The target is arylmalonate decarboxylase, a bacterial enzyme that removes a carboxyl group from arylmalonates; the chain shown may be one domain of it. The binder is a nanobody of 122 residues. Structures and binding outcomes alike are computed here, not measured, so whether any design really binds is unknown.

Target sequence: MTEIQREYVVGWISPTNRSGGRERQLDDKLPPAIRHISLSLNFTHGTEEEFGAAMPAYESKAAELAAMNADLIIPGGAPPFMLLGFEGERQIIRGWEKKYGVPMFTSGQNHVRALRTLGVSQFVGVSYFPEKLNAVFKRYFMEAGFRVLAMEGVPVPFADVPKLPPAEIFDYIKKMFEKHRETEGVYMLGSAWKTLDIIEGLEQALNVPVVHPGPARCWETQLRLGFRQPVFGYGRLLAQMPEAAPLEA

Starting nanobody: DVQLVESGGGSVQAGGSLRLSCAASGRTSGILIMAWFRQAPGKEREFVVAIFRSTGFTSYADSVKGRFTISVDNAKDTVYLQMNSLKPEDTAVYYCAAYAISPRDGYSEIYWGLGTQVTVSS

Structure prediction before any mutation:
Amino acid sequence: MTEIQREYVVGWISPTNRSGGRERQLDDKLPPAIRHISLSLNFTHGTEEEFGAAMPAYESKAAELAAMNADLIIPGGAPPFMLLGFEGERQIIRGWEKKYGVPMFTSGQNHVRALRTLGVSQFVGVSYFPEKLNAVFKRYFMEAGFRVLAMEGVPVPFADVPKLPPAEIFDYIKKMFEKHRETEGVYMLGSAWKTLDIIEGLEQALNVPVVHPGPARCWETQLRLGFRQPVFGYGRLLAQMPEAAPLEA
Amino acid sequence: DVQLVESGGGSVQAGGSLRLSCAASGRTSGILIMAWFRQAPGKEREFVVAIFRSTGFTSYADSVKGRFTISVDNAKDTVYLQMNSLKPEDTAVYYCAAYAISPRDGYSEIYWGLGTQVTVSS
């Protein structure tokens, strides 16, 4: 008799009410044994107020997903956790894992792990967040042991971010790279912009790894659940499916 | 494990200022976020401001931004809320809160003070 493959449930905590087709665009490329459920926070604008009030709401959703028997919980949205600092984020996630009995990783921890696994120790980062938040993101990665050569936001209002043509984002990243030739990789932060289709082209043009939230999440999700199915077209991380580097520096 | 004691509430005329204090005691090393909330009669408790201890990042509700300033004295485990240009709409009980991880068992908890009354008259 053929044994039935075990199914796994991944619980995603989405920052926004707009269920993120964009932030989860790669989920259907994962092994079919991995099923997804999502709970939303009500972030509408990604404001300081929303981030400052976020932790109790994130914990409440993590508890709900644990009660639904999730095998893995992924609190989505890097900024609210990065505000805690690298060590504060680690402490809170270990606390939730112990309290609720389910493995978890944040976007920040995922991105750190992806960068280290690809051999990146110094990088340029791009986001669509204001300078005040980018300074916190820079400090976060510095605490994680990286040399952050630049951490910049594209110069458009947040409301216009979804409208940015991918080619303009590509050109912005190329200009950042050219100012910092010693960079070992490019880091992209945020899922509100149309960036999945430029990852491979950026890696080819710049000849360094590009860490993007979508492929990074799919890579770590697979490894955590015991899968290593390559996915092509989204950069070397997901195409090669390397073993994860440790989170500790 | 954490006790929070607010002080500095009182009555003031519109346009005036008050300074609230929140002293934390007990197992304070696990505190990650200190915050102020407020509750007016007949309304839900609402967020006012938070400070993230590790990064120093501060986050304000839109209704108080530019008028209120949070600060911290880490040596005393005390946070302050400077409230300027007070309006009658700021009348509420102000609660200090701390989101913390216990170093003993790693569990997260939110701790609340008992609150301090702020009254702003026209």

Both chains are numbered sequentially as shown, so the nanobody's numbers do not follow an antibody numbering scheme.

The site on the target is mostly helical and mixes three kinds of surface. A nonpolar strip includes M55, P56, L83, L84, I92, L133 and V136. Acidic residues sit around it: E48, E49, E59, E87 and E143. Basic residues form further patches, with K98 and K99 in one region and K132 and R139 in another. The nanobody meets this surface with all three CDR loops and a few framework residues. Each mutant below is compared with the current lead, which at first is the starting nanobody. Try to answer each question before reading its result.

## Mutant 1: F52T/S108Y

F52 is in the binder's CDR2 and S108 in its CDR3. With both swaps made, F52T and S108Y, does the binder become less sticky toward the target?

Result: Yes, it is predicted to be much less sticky, and the starting nanobody stays the current lead. In the lead, F52 lies against the target's G52, L83 and L84. S108 hydrogen-bonds to the target's E59, and its backbone makes another hydrogen bond to K99. In the mutant, neither new side chain has a reliable modelled position. Threonine is smaller than phenylalanine and lacks its ring, so it probably covers the leucines poorly. The two swaps come together, so the loss can't be assigned to either one.

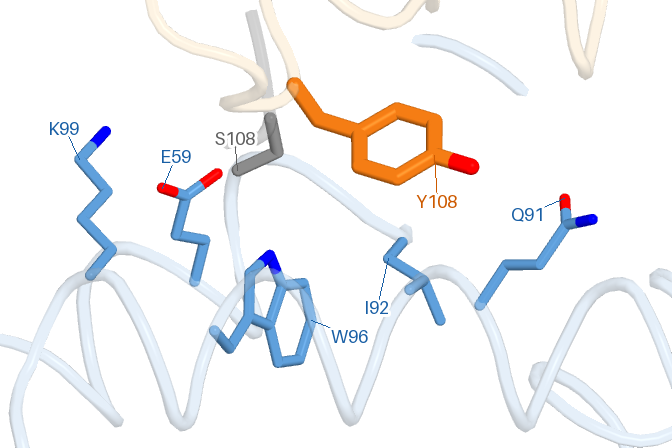
Close-up of S108Y, with the old side chain gray, the new one orange and the target's E59, Q91, I92, W96 and K99 blue. Only one of the repeated predictions is pictured each time, with dashes for its possible hydrogen bonds; the text follows the consensus of the predictions, so the two can differ.

## Mutant 2: I101K/Y107R

Both positions are in the binder's CDR3. If I101K and Y107R are the only differences from the current lead, does binding remain the same?

Result: No, it is predicted to decrease by a large margin, and the lead is unchanged. I101 normally rests on the target's I92, while Y107 lies against K98 and K99. Neither replacement settles into a dependable position in the model. A likely reason is charge: the pair adds two positive side chains to a loop that already faces two target lysines. Which swap does more harm remains open.

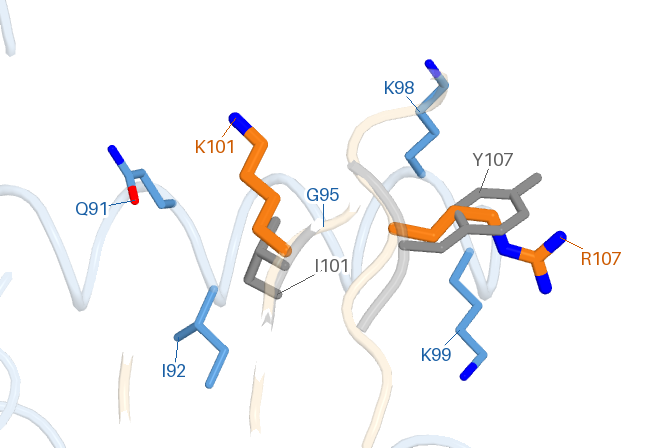
Close-up of Y107R and I101K, with the target's Q91, I92, G95, K98 and K99.

## Mutant 3: Y99G

Y99 is in the binder's CDR3. Could Y99G cost the binder some of its grip on the target?

Result: Yes, the grip is predicted to loosen greatly, so the lead stays as it is. Y99 touches the target's M55, P56 and I92 and hydrogen-bonds to E59 and W96. Glycine has no side chain to replace any of this, which probably explains the loss, and the model finds no trustworthy placement for it. Because this swap stands alone, it shows that the position matters in the predictions.

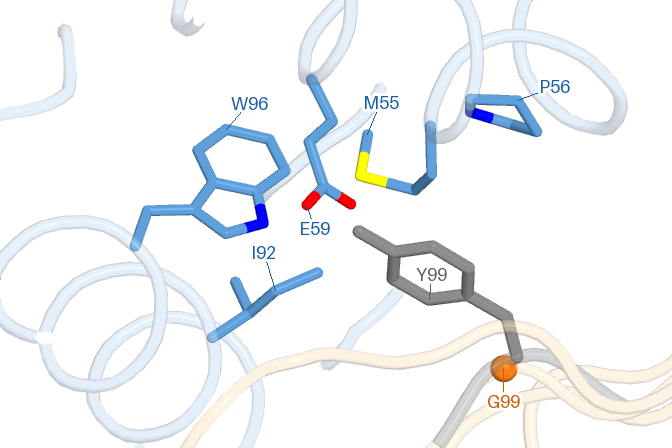
Close-up of Y99G, with the target's M55, P56, E59, I92 and W96.

## Mutant 4: Y99F

The same CDR3 position now keeps its aromatic ring but loses its hydroxyl group. Is Y99F a neutral change as far as binding goes?

Result: Yes, it is predicted to be about neutral, and the lead is not replaced. F99 still covers the target's M55 and I92, but its contact with P56 and the hydrogen bonds to E59 and W96 are gone. Elsewhere, the binder's I101 gains contact with the target's Q91, while the binder's K65 loses its salt bridge with E48. Taken with Y99G, this suggests that a nonpolar side chain against M55 matters more here than the hydrogen bonds do.

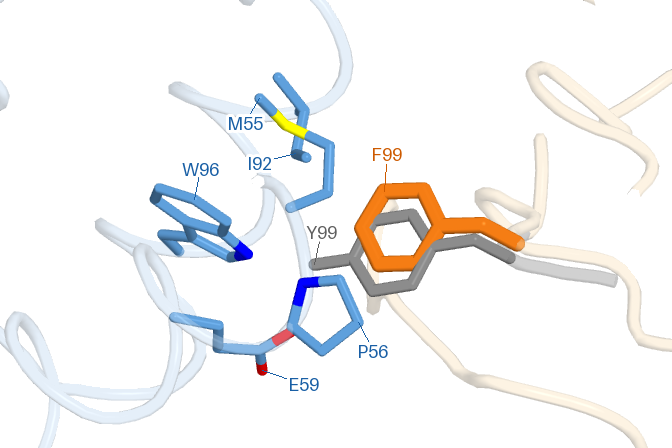
Close-up of Y99F, with the target's M55, P56, E59, I92 and W96.

## Mutant 5: M34T

M34 is in the binder's CDR1 and has no steady contact with the target. With M34T, does the binder become less sticky?

Result: No, it is predicted to become stickier, and M34T is carried forward in the new current lead. T34 makes no steady contact with the target either. The one listed change is a loss, the hydrogen bond from the backbone of the binder's S108 to the target's K99. The contacts therefore don't explain the gain.

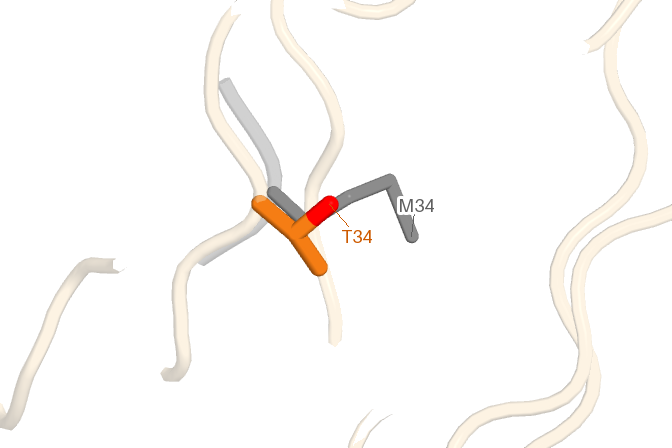
Close-up of M34T, where no target residue is close enough to be drawn.

## Mutant 6: F52D

F52, in CDR2, is still in place in the lead, touching the target's G52, L83 and L84. If F52D is the only difference, does binding remain the same?

Result: No, it is predicted to decrease sharply, and the lead with T34 stays. The modelled position of D52 can't be relied on. Aspartate is small and negatively charged, so it is probably a poor substitute for a nonpolar ring beside two leucines. Unlike the first mutant, this one tests position 52 alone.

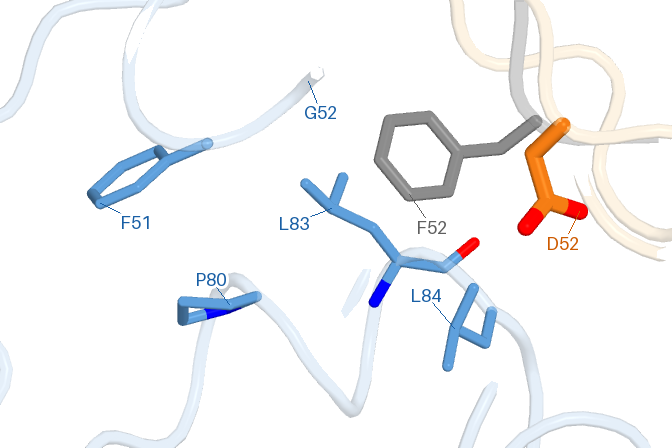
Close-up of F52D, with the target's F51, G52, P80, L83 and L84.

## Mutant 7: S54R

S54 is in CDR2, where its backbone hydrogen-bonds to the target's R139. Could S54R cost the binder some of its grip?

Result: No, the grip is predicted to tighten, and S54R joins M34T in the new lead. The backbone hydrogen bond to R139 is no longer seen, but the long R54 side chain now lies against the target's E87. Opposite charges there may help explain the gain. Elsewhere, the backbone of the binder's S108 regains its hydrogen bond to K99, and the binder's S59 loses its contact with E48.

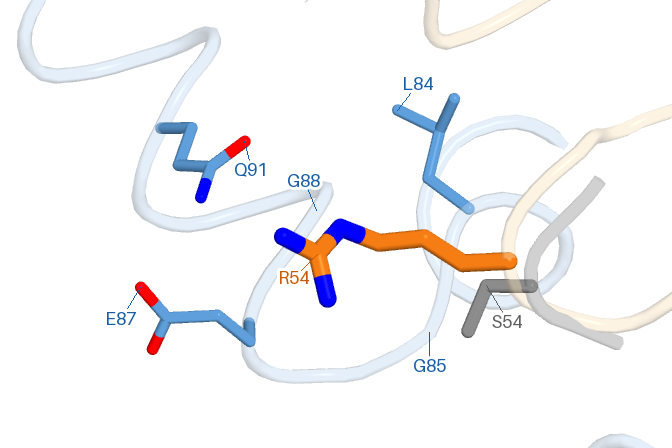
Close-up of S54R, with the target's L84, G85, E87, G88 and Q91.

## Mutant 8: S102T/G106D

Both residues are in CDR3. S102 has no steady contact with the target, and G106 only grazes its G95 and K98. Is S102T/G106D a neutral change as far as binding goes?

Result: Yes, it is predicted to be roughly neutral, and the lead is kept. T102 still makes no steady contact. D106 forms salt bridges with the target's R94 and K98, and the binder's A50 gains contact with G52. New salt bridges might be expected to help, yet no clear gain follows. Possibly the charged groups give up about as much contact with water as they win from each other.

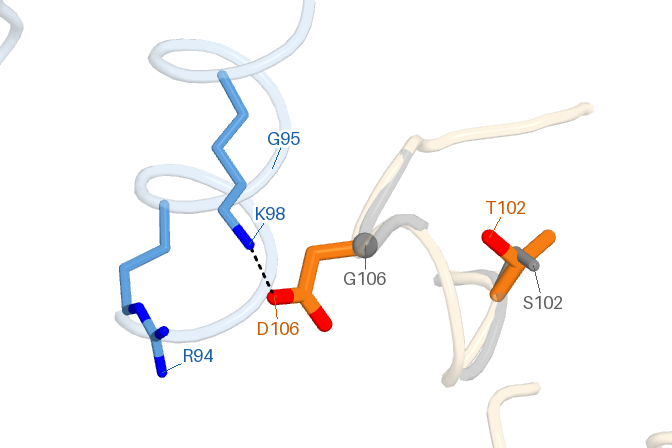
Close-up of G106D and S102T, with the target's R94, G95 and K98.

## Mutant 9: Y99M/D105N

Both swaps are in CDR3. In the lead, Y99 touches the target's M55, P56, E59 and I92 and hydrogen-bonds to E59 and W96, while the backbone of D105 hydrogen-bonds to K98. With Y99M/D105N, does the binder become less sticky?

Result: No, it is predicted to become stickier, and both swaps enter the new lead. M99 keeps the contacts with M55 and I92 but loses the rest. N105 keeps its backbone hydrogen bond to K98. The binder's S59 touches E48 again, while I33 loses M55 and the backbone of S108 loses K99. Methionine is nonpolar, so it probably suits M55 and I92, but the pair doesn't show which swap brings the gain.

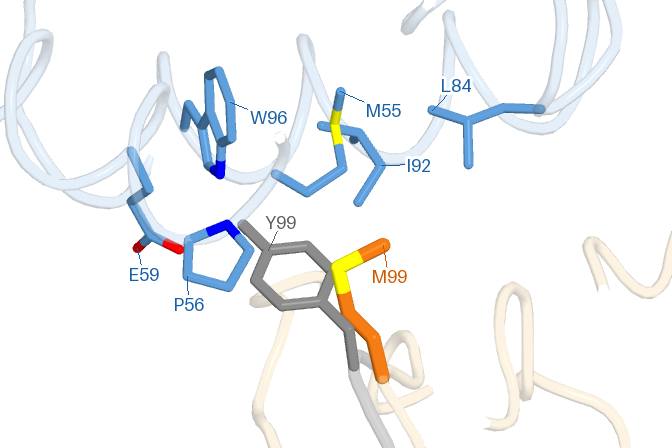
Close-up of Y99M, with the target's M55, P56, E59, L84, I92 and W96.

## Mutant 10: M99L/I110L

These are again CDR3 positions, and both swaps exchange one nonpolar side chain for another. If M99L and I110L are the only differences, does binding remain the same?

Result: No, it is predicted to increase, and both swaps are carried forward. L99 keeps contact with the target's M55 but no longer with I92. L110 only just reaches P56, which I110 covered more fully. The binder's A50 gains contact with G52. These direct contacts are, if anything, thinner, so they don't account for the improvement, and the two swaps can't be separated.

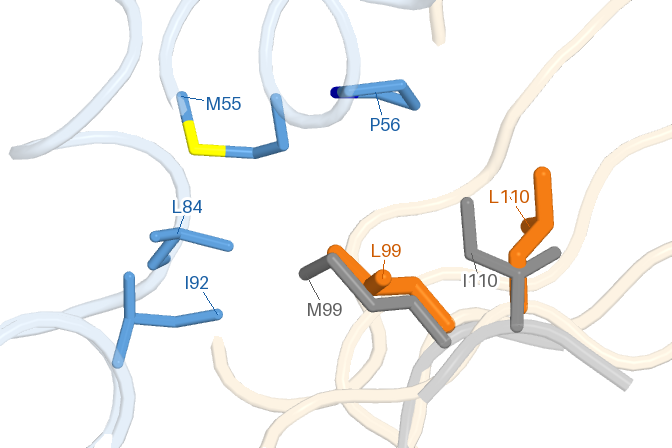
Close-up of M99L and I110L, with the target's M55, P56, L84 and I92.

## Mutant 11: F57A

F57 is in CDR2 and touches the target's E48, L83, K132, L133 and V136. Could F57A cost the binder some of its grip?

Result: Yes, the grip is predicted to loosen greatly, and the lead is unchanged. A57 has only slight contact with L83 and V136. The binder's A50 also loses G52. The binder's D62 is no longer close to E49, which has the same charge, but any relief from that doesn't rescue the mutant. Alanine is probably too small to fill the space the ring covered.

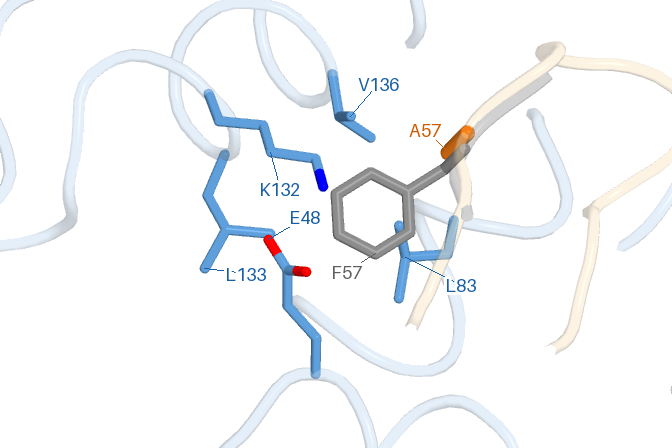
Close-up of F57A, with the target's E48, L83, K132, L133 and V136.

## Mutant 12: F52Y/F57D

Both CDR2 phenylalanines change, one to tyrosine and one to aspartate. Is F52Y/F57D a neutral change as far as binding goes?

Result: No, it is predicted to be highly detrimental, and the lead stays. F52 had covered G52, L83 and L84, and F57 had its five contacts from E48 to V136. Neither replacement has a dependable place in the model. Aspartate is small and charged, so it probably can't replace F57 against L83, L133 and V136. F52Y is never tested alone, so its own effect is unknown.

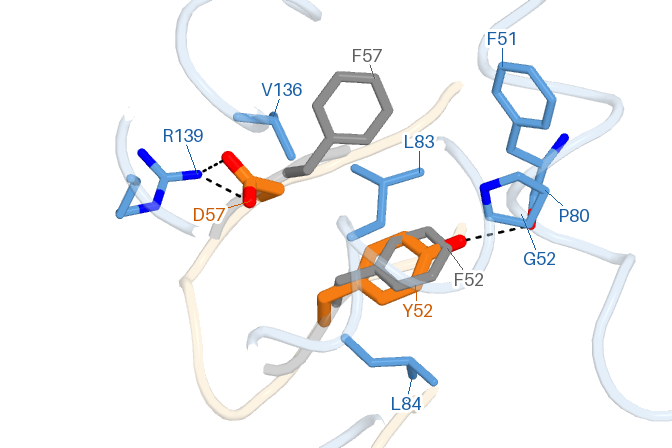
Close-up of F52Y and F57D, with the target's F51, G52, P80, L83, L84, V136 and R139.

## Mutant 13: R54K/Y107R

In the lead, R54 in CDR2 touches the target's E87 and forms a salt bridge with E143, while Y107 in CDR3 covers K98 and K99. With R54K/Y107R, does the binder become less sticky?

Result: Yes, it is predicted to be far less sticky, and the lead is kept. Both new side chains lack a reliable position. R54K keeps the positive charge, whereas Y107R places a new one near two lysines, so repulsion is a plausible cause. Y107R has now appeared in two poor mutants, each time with a partner, so suspicion falls on it without proof.

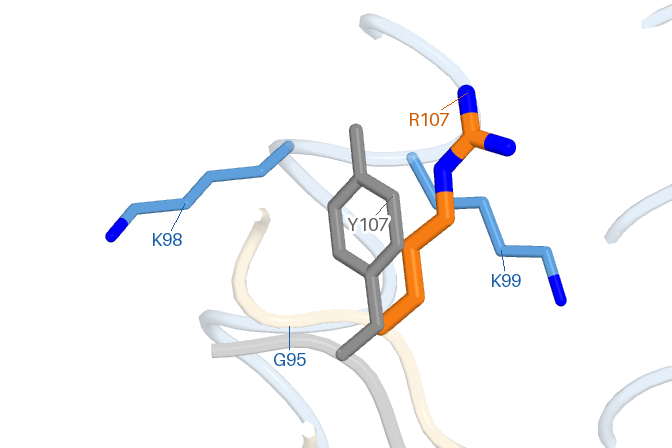
Close-up of Y107R, with the target's G95, K98 and K99.

## Mutant 14: S59K

S59 is in CDR2. Its side chain hydrogen-bonds to the backbone of the target's E48 and E49 and also touches E48. If S59K is the only difference, does binding remain the same?

Result: No, it is predicted to decrease, plainly though not as severely as in the worst mutants, and the lead stays. K59 lies against the target's E50 instead, and the hydrogen bonds are gone. The binder's A50 and F52 both lose G52, and F57 loses E48. Lysine's positive charge might seem suited to this acidic edge, but it apparently doesn't make up for the contacts lost with the small, polar serine.

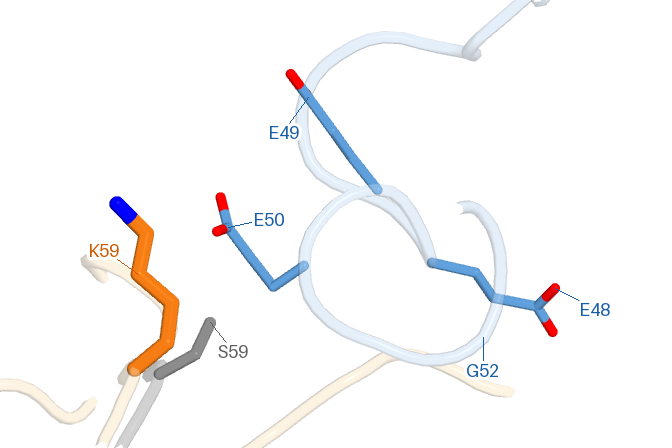
Close-up of S59K, with the target's E48, E49, E50 and G52.

## The best design

The overall best is the lead that came out of mutant 10. It carries M34T, S54R, Y99L, D105N and I110L, and it is predicted to bind far better than the starting nanobody.

Final nanobody: DVQLVESGGGSVQAGGSLRLSCAASGRTSGILITAWFRQAPGKEREFVVAIFRRTGFTSYADSVKGRFTISVDNAKDTVYLQMNSLKPEDTAVYYCAALAISPRNGYSELYWGLGTQVTVSS

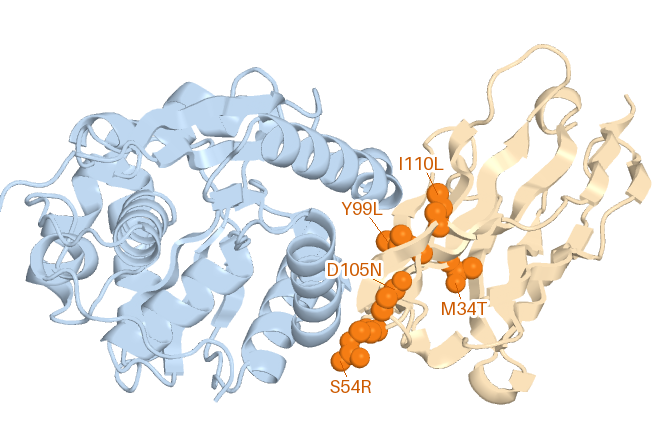
The whole final complex, with the target pale blue, the binder pale orange and the side chains that differ from the start shown as orange spheres.

## What this target wants from a binder

The predictions favor a nonpolar core from CDR2. F57 should stay large and aromatic against L83, L133 and V136, since alanine alone is costly there. F52 should stay nonpolar beside L83 and L84, since aspartate alone is costly; threonine and tyrosine were tried only in poor pairs.

At position 99, the predictions favor a nonpolar side chain that reaches M55. Phenylalanine matches tyrosine, methionine and leucine appear in improved pairs, and glycine fails.

Around this core, polar and charged residues need to match their neighbors. Arginine at 54 suits the acidic E87 and E143. Serine at 59 suits the backbone of E48 and E49, and lysine there is worse. Near K98 and K99, keeping Y107 looks wiser than adding positive charge, though arginine was tried there only alongside other swaps. Keeping I101 against I92 also seems prudent, with the same doubt.

Finally, contacts are an incomplete guide. M34T helps in the predictions without touching the target, while the salt bridges of G106D, made alongside S102T, bring no clear gain.